# Mutating a nanobody against a cyclophilin-like protein

The target was a cyclophilin-like domain-containing protein from Enterobacterales, possibly a single domain of it.

Target sequence: MKLKITINDNVLTATLNGSQASREFAGLLPLTLQLSDYAGEEKIGDLPARLSTADSPVGSAASKGDIMVFLPWGNLAIFYQAHGYVDGLIPLGRLDEPDALPLQPSSYPARFELAAAASLGSD

Starting nanobody (VHH) binder, numbered sequentially along the chain: EVQLQASGGGLVQAGGSLRLSCAASRSLFDFPSMGWYRQAPGKQRELVASIFRDGGTLYPDSVKGRFAISRDNAENTVYLQMNSLKPEDTAVYYCNTLGPYYRYFWGQGTQVTVSS

Predicted starting complex, target first:
Amino acid sequence: MKLKITINDNVLTATLNGSQASREFAGLLPLTLQLSDYAGEEKIGDLPARLSTADSPVGSAASKGDIMVFLPWGNLAIFYQAHGYVDGLIPLGRLDEPDALPLQPSSYPARFELAAAASLGSD
Amino acid sequence: EVQLQASGGGLVQAGGSLRLSCAASRSLFDFPSMGWYRQAPGKQRELVASIFRDGGTLYPDSVKGRFAISRDNAENTVYLQMNSLKPEDTAVYYCNTLGPYYRYFWGQGTQVTVSS
């Protein structure tokens, strides 16, 4: 399942992993989040609903480009650096091109939508 | 003051039950996540249960359905109810809290021993 992520003039795509949590995240779309830098390794934004992680491992490490939810705070996290294992950090998918993520320190709006629900500009 | 105090360990027969308690200072109790971990001799410390401020919980498959974590906000205390105990559950059990920047704060452990 593919996403389109629009940040100002930049359009990114991502691929969800098909877990229950990722399907429930897709069900919240379209969604605009304010993404803020966290710890110099990830961009985070609060989700409006709790995702079910019954079919997911209880935690995970993160790699560059991973899209995850952190259960204790209920936030979406998109990593641009690796991070070691954390309980409650649950994978949802990955950016298709991790280097396309804007890394400015200021927060920015990001619009998430299903790729099937949005026209990709390169038809 | 920053303290986590775990208690309630002991020796129990397989199939039995124990309830662990972890009293926390108010500041630690207000962190987003509190939990229980265990470590058997020669093994890595592993998650047993987590509870979030909003009441959400997280369990690994090895204890799901047998263990239940709960919190008492009036007493700043987290509990772990352990039922249907197995010899494989023998370990030192630690309570913790997960704070900002993924920082873990640990209490002293309490020994749980399950005899066959």
């Amino acid at each position: 399942m593919k996403l389109k992520i629009t940040i100002n003039d930049n359009v990114l795509t991502a691929t969800l992993n098909g877990s229950q949590a990722s399907r429930e995240f897709a069900g919240l779309l379209p969604l605009t989040l304010q993404l803020s830098d966290y710890a110099g390794e990830e961009k985070i934004g609060d989700l409006p609903a709790r995702l079910s992680t019954a079919d997911s491992p209880v935690g995970s490490a993160a790699s560059k480009g991973d899209i995850m939810v952190f259960l204790p705070w209920g936030n979406l996290a998109i990593f641009y650096q690796a991070h070691g294992y954390v309980d409650g950090l649950i994978p949802l998918g990955r950016l298709d091109e991790p280097d396309a993520l804007p890394l400015q320190p200021s927060s920015y709006p990001a619009r998430f939508e299903l790729a099937a629900a949005a026209s990709l500009g390169s038809d | 003051e920053v303290q986590l105090q775990a208690s309630g360990g002991g020796l129990v027969q397989a199939g039995g039950s124990l309830r662990l308690s972890c009293a926390a200072s108010r500041s630690l109790f207000d962190f987003p996540s509190m939990g229980w971990y265990r470590q058997a001799p020669g093994k890595q410390r592993e998650l047993v249960a987590s509870i979030f401020r909003d009441g959400g919980t997280l369990y690994p498959d090895s204890v799901k359905g047998r263990f239940a974590i709960s919190r008492d906000n009036a007493e700043n205390t987290v509990y772990l109810q352990m039922n249907s105990l197995k010899p494989e559950d023998t370990a030192v059990y630690y309570c913790n809290t997960l704070g900002p920047y993924y920082r873990y704060f640990w209490g002293q452990g309490t020994q749980v021993t399950v005899s066959s």

Every structure and every verdict on binding here came from computation, not from measurement.

Mutant 1. Carrying Y104D, the binder was predicted to be much weaker than the parent sequence, at this point the starting design. Tyr104, in the binder's CDR3, had hydrogen-bonded to target Asp87, including its backbone. The mutant could not be placed reliably on the target. Aspartate would bring a negative charge near an already acidic residue, so repulsion was a plausible cause.

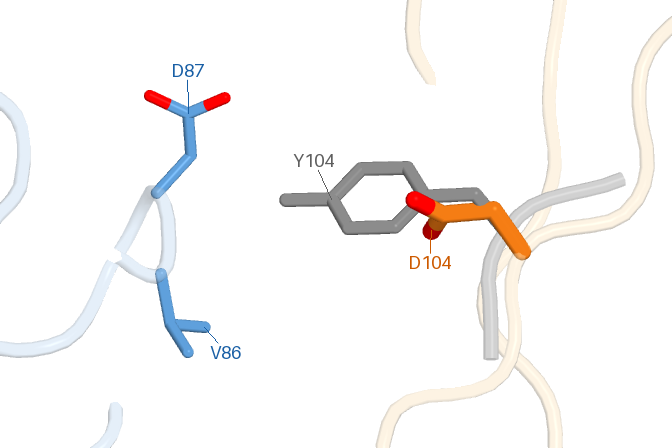
Y104D beside target Val86 and Asp87, with the old side chain in gray, the new one in orange and the target's residues in blue. Each close-up shows one of several predicted models, with close polar atoms joined by dashes; the text counts only contacts that most of the models share.

Mutant 2. The modelled complex of the target and the binder bearing S33I was far looser than with the parent sequence. Ser33, in the binder's CDR1, had rested against target Pro72, and with isoleucine no dependable binding arrangement emerged. A hydrophobic side chain can suit a proline ring, but this one is branched and larger than serine, and it may not have fitted.

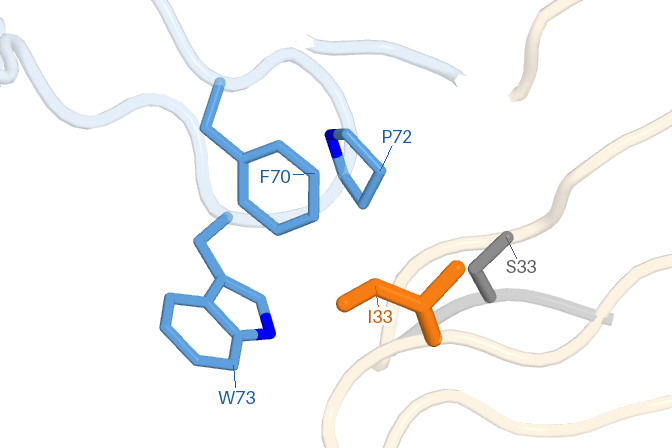
S33I with target Phe70, Pro72 and Trp73.

Mutant 3. For the S33F variant, the computed result was a large loss of binding relative to the parent sequence. Phenylalanine put an aromatic ring where the binder's small serine had met target Pro72, and the prediction settled on no convincing complex. Together with isoleucine, this suggested little spare room at position 33.

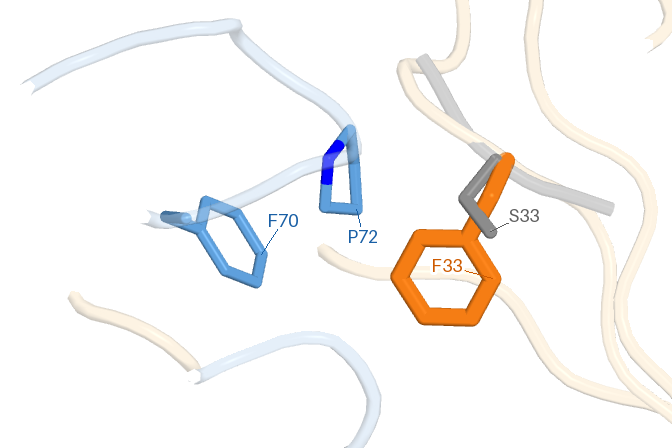
S33F with target Phe70 and Pro72.

Mutant 4. P32T gave a binder predicted to be on par with the parent sequence. Pro32, in CDR1, had lain against target Pro72 and Trp73. Threonine kept the Trp73 contact and added a hydrogen bond to it, but let go of Pro72. Elsewhere, binder Leu98 gained contact with both of those target residues, while binder Tyr104 lost its hydrogen bonds to Asp87. The gains and losses may have cancelled, and the mutation was not kept.

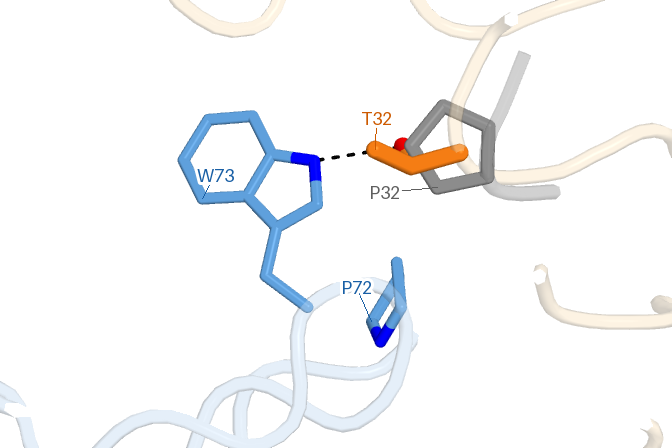
P32T next to target Pro72 and Trp73.

Mutant 5. With S33G, predicted affinity fell far below that of the parent sequence. Glycine removed the binder side chain that had touched target Pro72, and the mutant's position on the target became uncertain. Crowding could not explain this loss, since glycine is smaller and lets the backbone move more freely. Serine seemed to offer a close fit that neither added bulk nor an empty space could match.

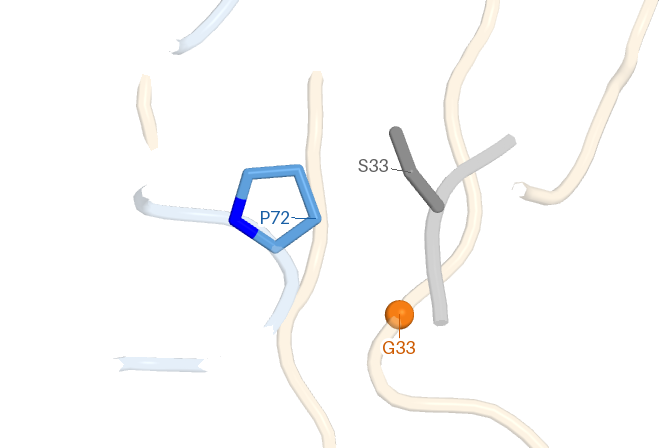
S33G and target Pro72.

Mutant 6. Carrying Y101D, the binder was expected to hold the target far more weakly than the parent sequence did. Tyr101, in CDR3, had made a backbone hydrogen bond to target Tyr38 and lain against Tyr38 and Ala39. No trustworthy complex was found with aspartate. A short, charged side chain prefers water and probably covered this largely nonpolar patch poorly.

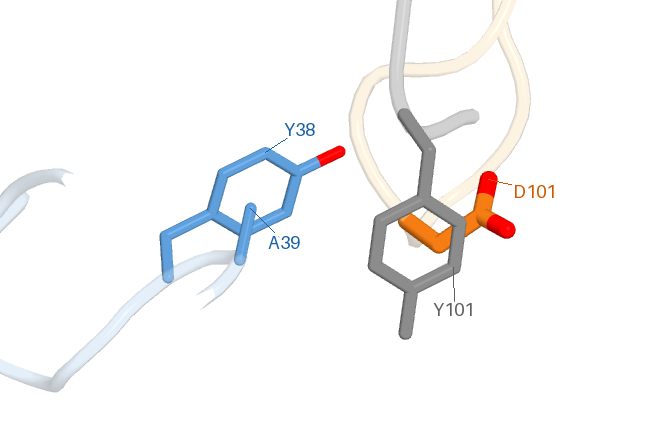
L-shaped labels aside, Y101D is shown with target Tyr38 and Ala39.

Mutant 7. The complex with the binder bearing L58F was predicted to be much looser than with the parent sequence. Binder Leu58, in CDR2, had touched target Val58, which shares its number by coincidence. The phenylalanine mutant had no well-defined docking position. Both side chains are hydrophobic, so shape was the likelier problem, with a flat, rigid ring unable to sit where leucine had.

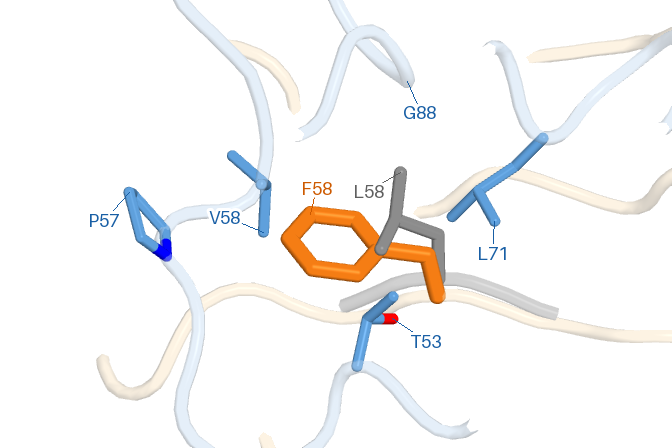
L58F laid onto the earlier design's pose, with target Thr53, Pro57, Val58, Leu71 and Gly88.

Mutant 8. For the G99L variant, the computed result was a large gain in binding over the parent sequence. Gly99, in the binder's CDR3, had only grazed target Trp73, and leucine made no consistent target contact. Neighbouring binder Leu98 gained contact with target Pro72, while binder Tyr104 lost its hydrogen bonds to Asp87, which therefore appeared dispensable. These shifts did not explain so large a gain, though replacing a flexible glycine may have steadied the loop. G99L became part of the parent sequence.

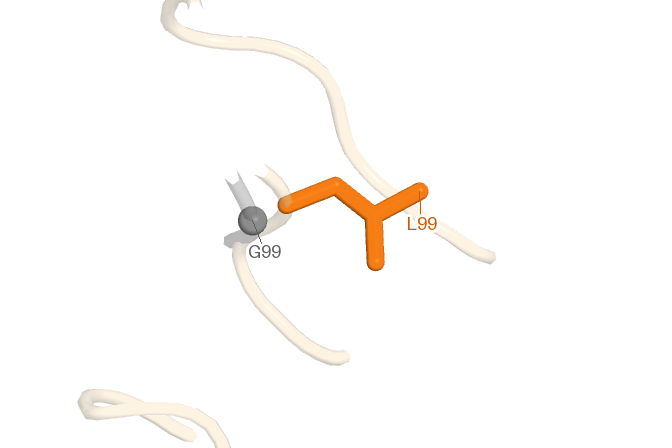
G99L, with no target residue close enough to be drawn.

Mutant 9. Y101L left the binder likely on par with the parent sequence, which now carried G99L. Like tyrosine, leucine at this CDR3 position made the backbone hydrogen bond to target Tyr38 and sat against Tyr38 and Ala39. Set beside the aspartate result, this implied that the site needed nonpolar bulk but not necessarily an aromatic ring. With no predicted gain, Tyr101 stayed.

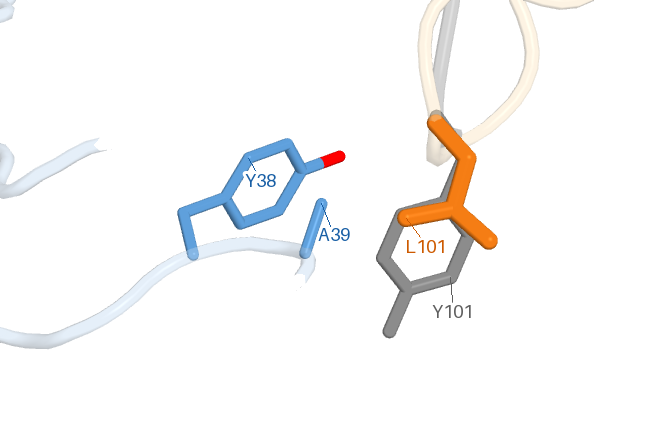
Y101L alongside target Tyr38 and Ala39.

Mutant 10. With L98F, computed affinity dropped sharply from that of the parent sequence. Leu98, in the binder's CDR3, had nestled against target Phe70 and Pro72. Phenylalanine might in principle stack with those rings, but the mutant yielded no credible complex. The space between them may have suited a branched aliphatic side chain and been too tight for another ring.

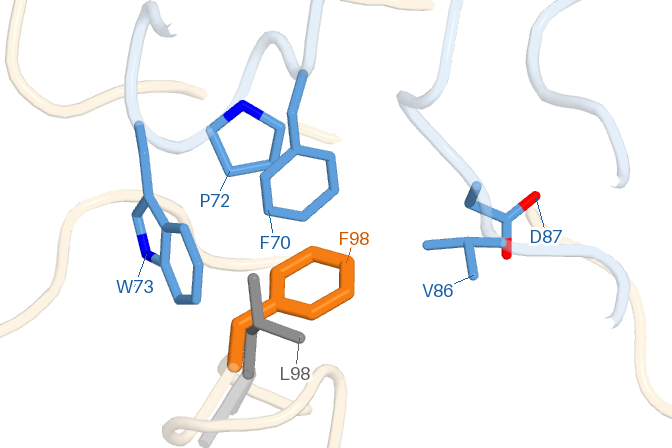
L98F among target Phe70, Pro72, Trp73, Val86 and Asp87.

Mutant 11. Carrying L58Y, the binder was modelled as far weaker than the parent sequence. Tyrosine replaced the CDR2 leucine that had met target Val58, and the binder again could not be docked with any certainty. A hydroxyl did nothing to rescue an aromatic ring here, consistent with the shape mismatch inferred for phenylalanine.

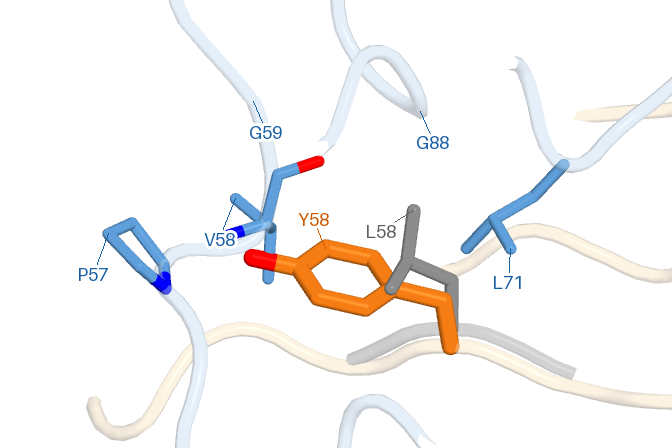
L58Y laid onto the earlier design's pose, with target Pro57, Val58, Gly59, Leu71 and Gly88.

Mutant 12. The complex with the binder bearing P32A was predicted to be tighter than with the parent sequence. In the G99L background, binder Pro32 had touched only target Trp73, whereas alanine reached both Pro72 and Trp73. A compact methyl group suits these nonpolar rings, and removing proline's backbone constraint may have let CDR1 settle against the pair. Threonine, tried in the earlier background, had not reached Pro72. P32A joined G99L in the parent sequence.

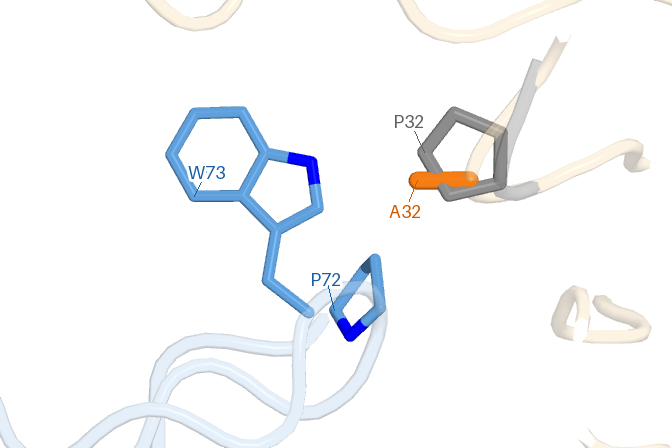
P32A next to target Pro72 and Trp73.

Mutant 13. For S33F, now tried on top of P32A+G99L, the computed result was a steep loss of binding relative to the parent sequence. Binder Ser33 had still rested on target Pro72, and phenylalanine once more left the complex unresolved. Changing the adjacent residue had apparently opened no room for a ring.

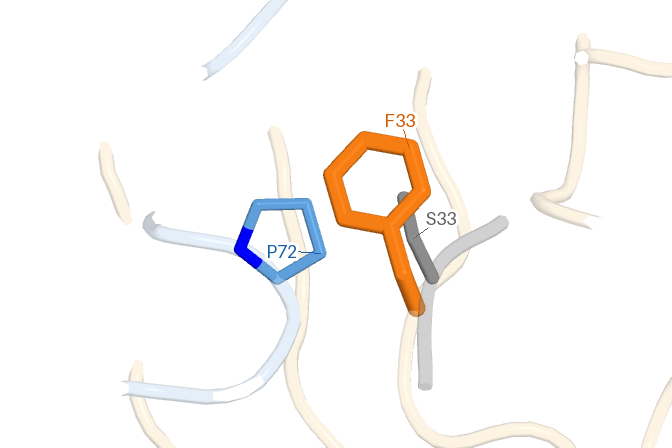
S33F and target Pro72.

Mutant 14. L58T gave a binder predicted to be much weaker than the parent sequence. By now, binder Leu58 touched target Leu71 as well as Val58. No reliable placement was found with threonine, which is shorter and more polar and probably could not span the two hydrophobic residues. Since larger side chains had also fared badly, the site seemed to require leucine's particular size and shape.

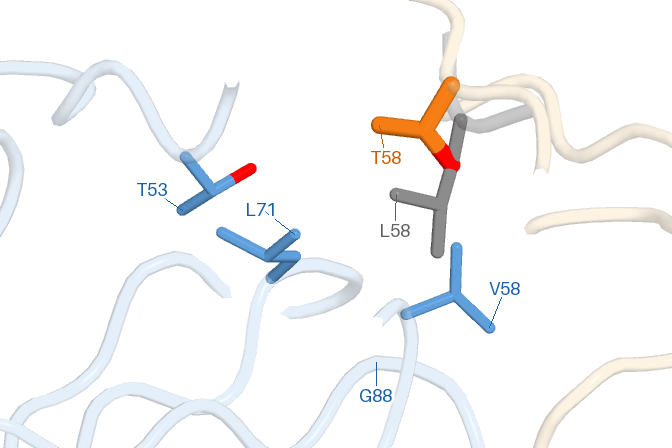
L58T laid onto the earlier design's pose, with target Thr53, Val58, Leu71 and Gly88.

Mutant 15. With Y102F, predicted affinity was greatly diminished from that of the parent sequence. Tyr102, in the binder's CDR3, had sat among target Tyr38, Glu42, Phe70, His83 and Val86 and hydrogen-bonded to Glu42. Phenylalanine kept the other contacts but lost both the bond and the packing with Glu42. The two side chains differ only by a hydroxyl, which made this an unusually clean comparison. That group probably mattered because it gave a partner to a carboxylate in an otherwise largely nonpolar pocket.

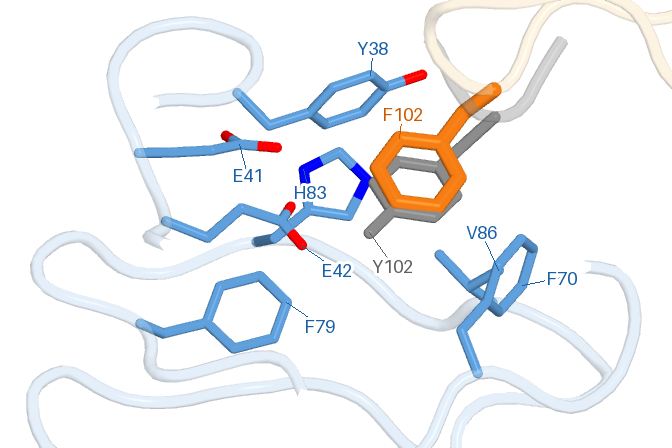
Y102F among target Tyr38, Glu41, Glu42, Phe70, Phe79, His83 and Val86.

Mutant 16. Carrying L58R, the binder was expected to be far weaker than the parent sequence. Arginine put a long, charged side chain where the CDR2 leucine had met target Val58 and Leu71, and no convincing bound arrangement resulted. Neither of those side chains could balance a charge, and arginine presumably also shared the poor fit of the other replacements.

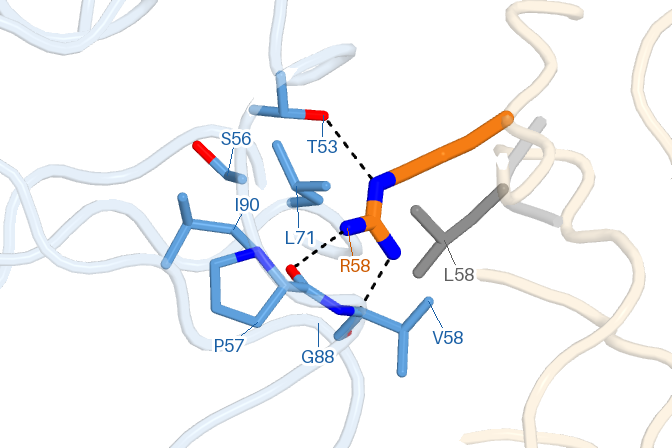
L58R with target Thr53, Ser56, Pro57, Val58, Leu71, Gly88 and Ile90.

Mutant 17. The modelled complex with the binder bearing G56S was much looser than with the parent sequence. Gly56, in CDR2, had only brushed target Arg50, yet serine left the binder's placement in doubt. So faint a contact did not account for the loss. Glycine can adopt backbone angles that other residues resist, and it may have shaped the turn holding binder Asp54 in its salt bridge with Arg50.

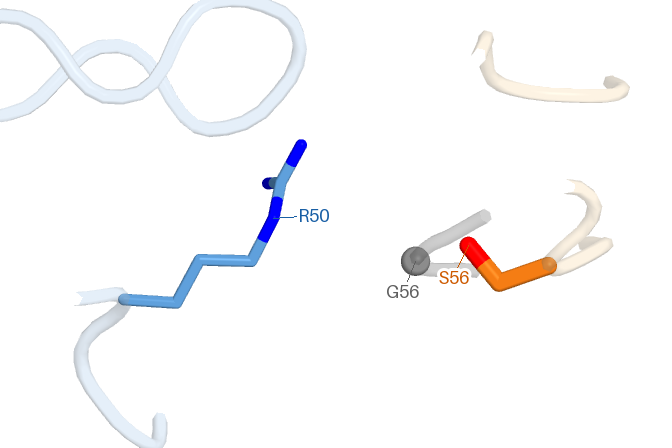
G56S near target Arg50.

Mutant 18. For the F52L variant, the computed result was a heavy loss of binding relative to the parent sequence. Phe52, in the binder's CDR2, had lain against target Arg50, Leu71 and Pro72. With leucine, the prediction found no secure way to bind. A broad aromatic face can rest against both an arginine and a proline, and the smaller leucine probably could not cover the same surface.

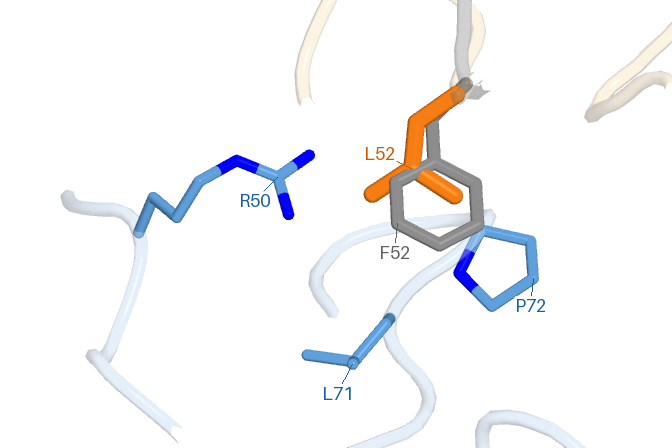
F52L laid onto the earlier design's pose, with target Arg50, Leu71 and Pro72.

The best design overall was P32A+G99L. It was predicted to bind far better than the starting nanobody, although its modelled interface was only moderately certain.

Final sequence: EVQLQASGGGLVQAGGSLRLSCAASRSLFDFASMGWYRQAPGKQRELVASIFRDGGTLYPDSVKGRFAISRDNAENTVYLQMNSLKPEDTAVYYCNTLLPYYRYFWGQGTQVTVSS

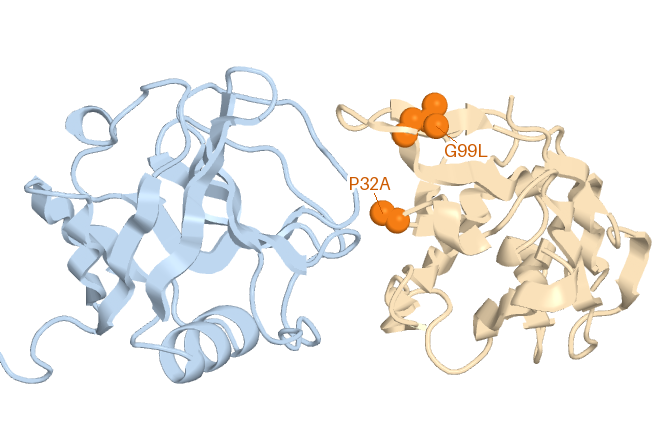
The whole final complex, with the target in pale blue, the binder in pale orange and the side chains that differ from the start as orange spheres.

The predictions favored a binder that fitted closely around the target's Phe70 to Trp73 stretch. That meant a small alanine at binder position 32, serine at 33, an aromatic ring at 52 and leucine at 98, along with leucine at 58 against target Val58 and Leu71. In CDR3, they favored Tyr102 with its hydroxyl reaching target Glu42, and either tyrosine or leucine at 101 against target Tyr38 and Ala39. Away from close contact, they preferred leucine to glycine at 99 but glycine to serine at 56, perhaps for reasons of loop shape. Binder Asp54 paired with target Arg50, framework Tyr37 hydrogen-bonded to Asp87, and framework Leu47 touched Val58 and Asp87, but none of these was mutated, so their importance remained untested.

The predictions argued against aspartate at binder positions 101 and 104, aromatic rings at 33, 58 and 98, shrinking Phe52 to leucine, and removing the hydroxyl of Tyr102. Ser33 and Leu58 tolerated none of the replacements tried, larger or smaller. On this target, they favored side chains matched in shape to each nonpolar patch over side chains that were simply bigger.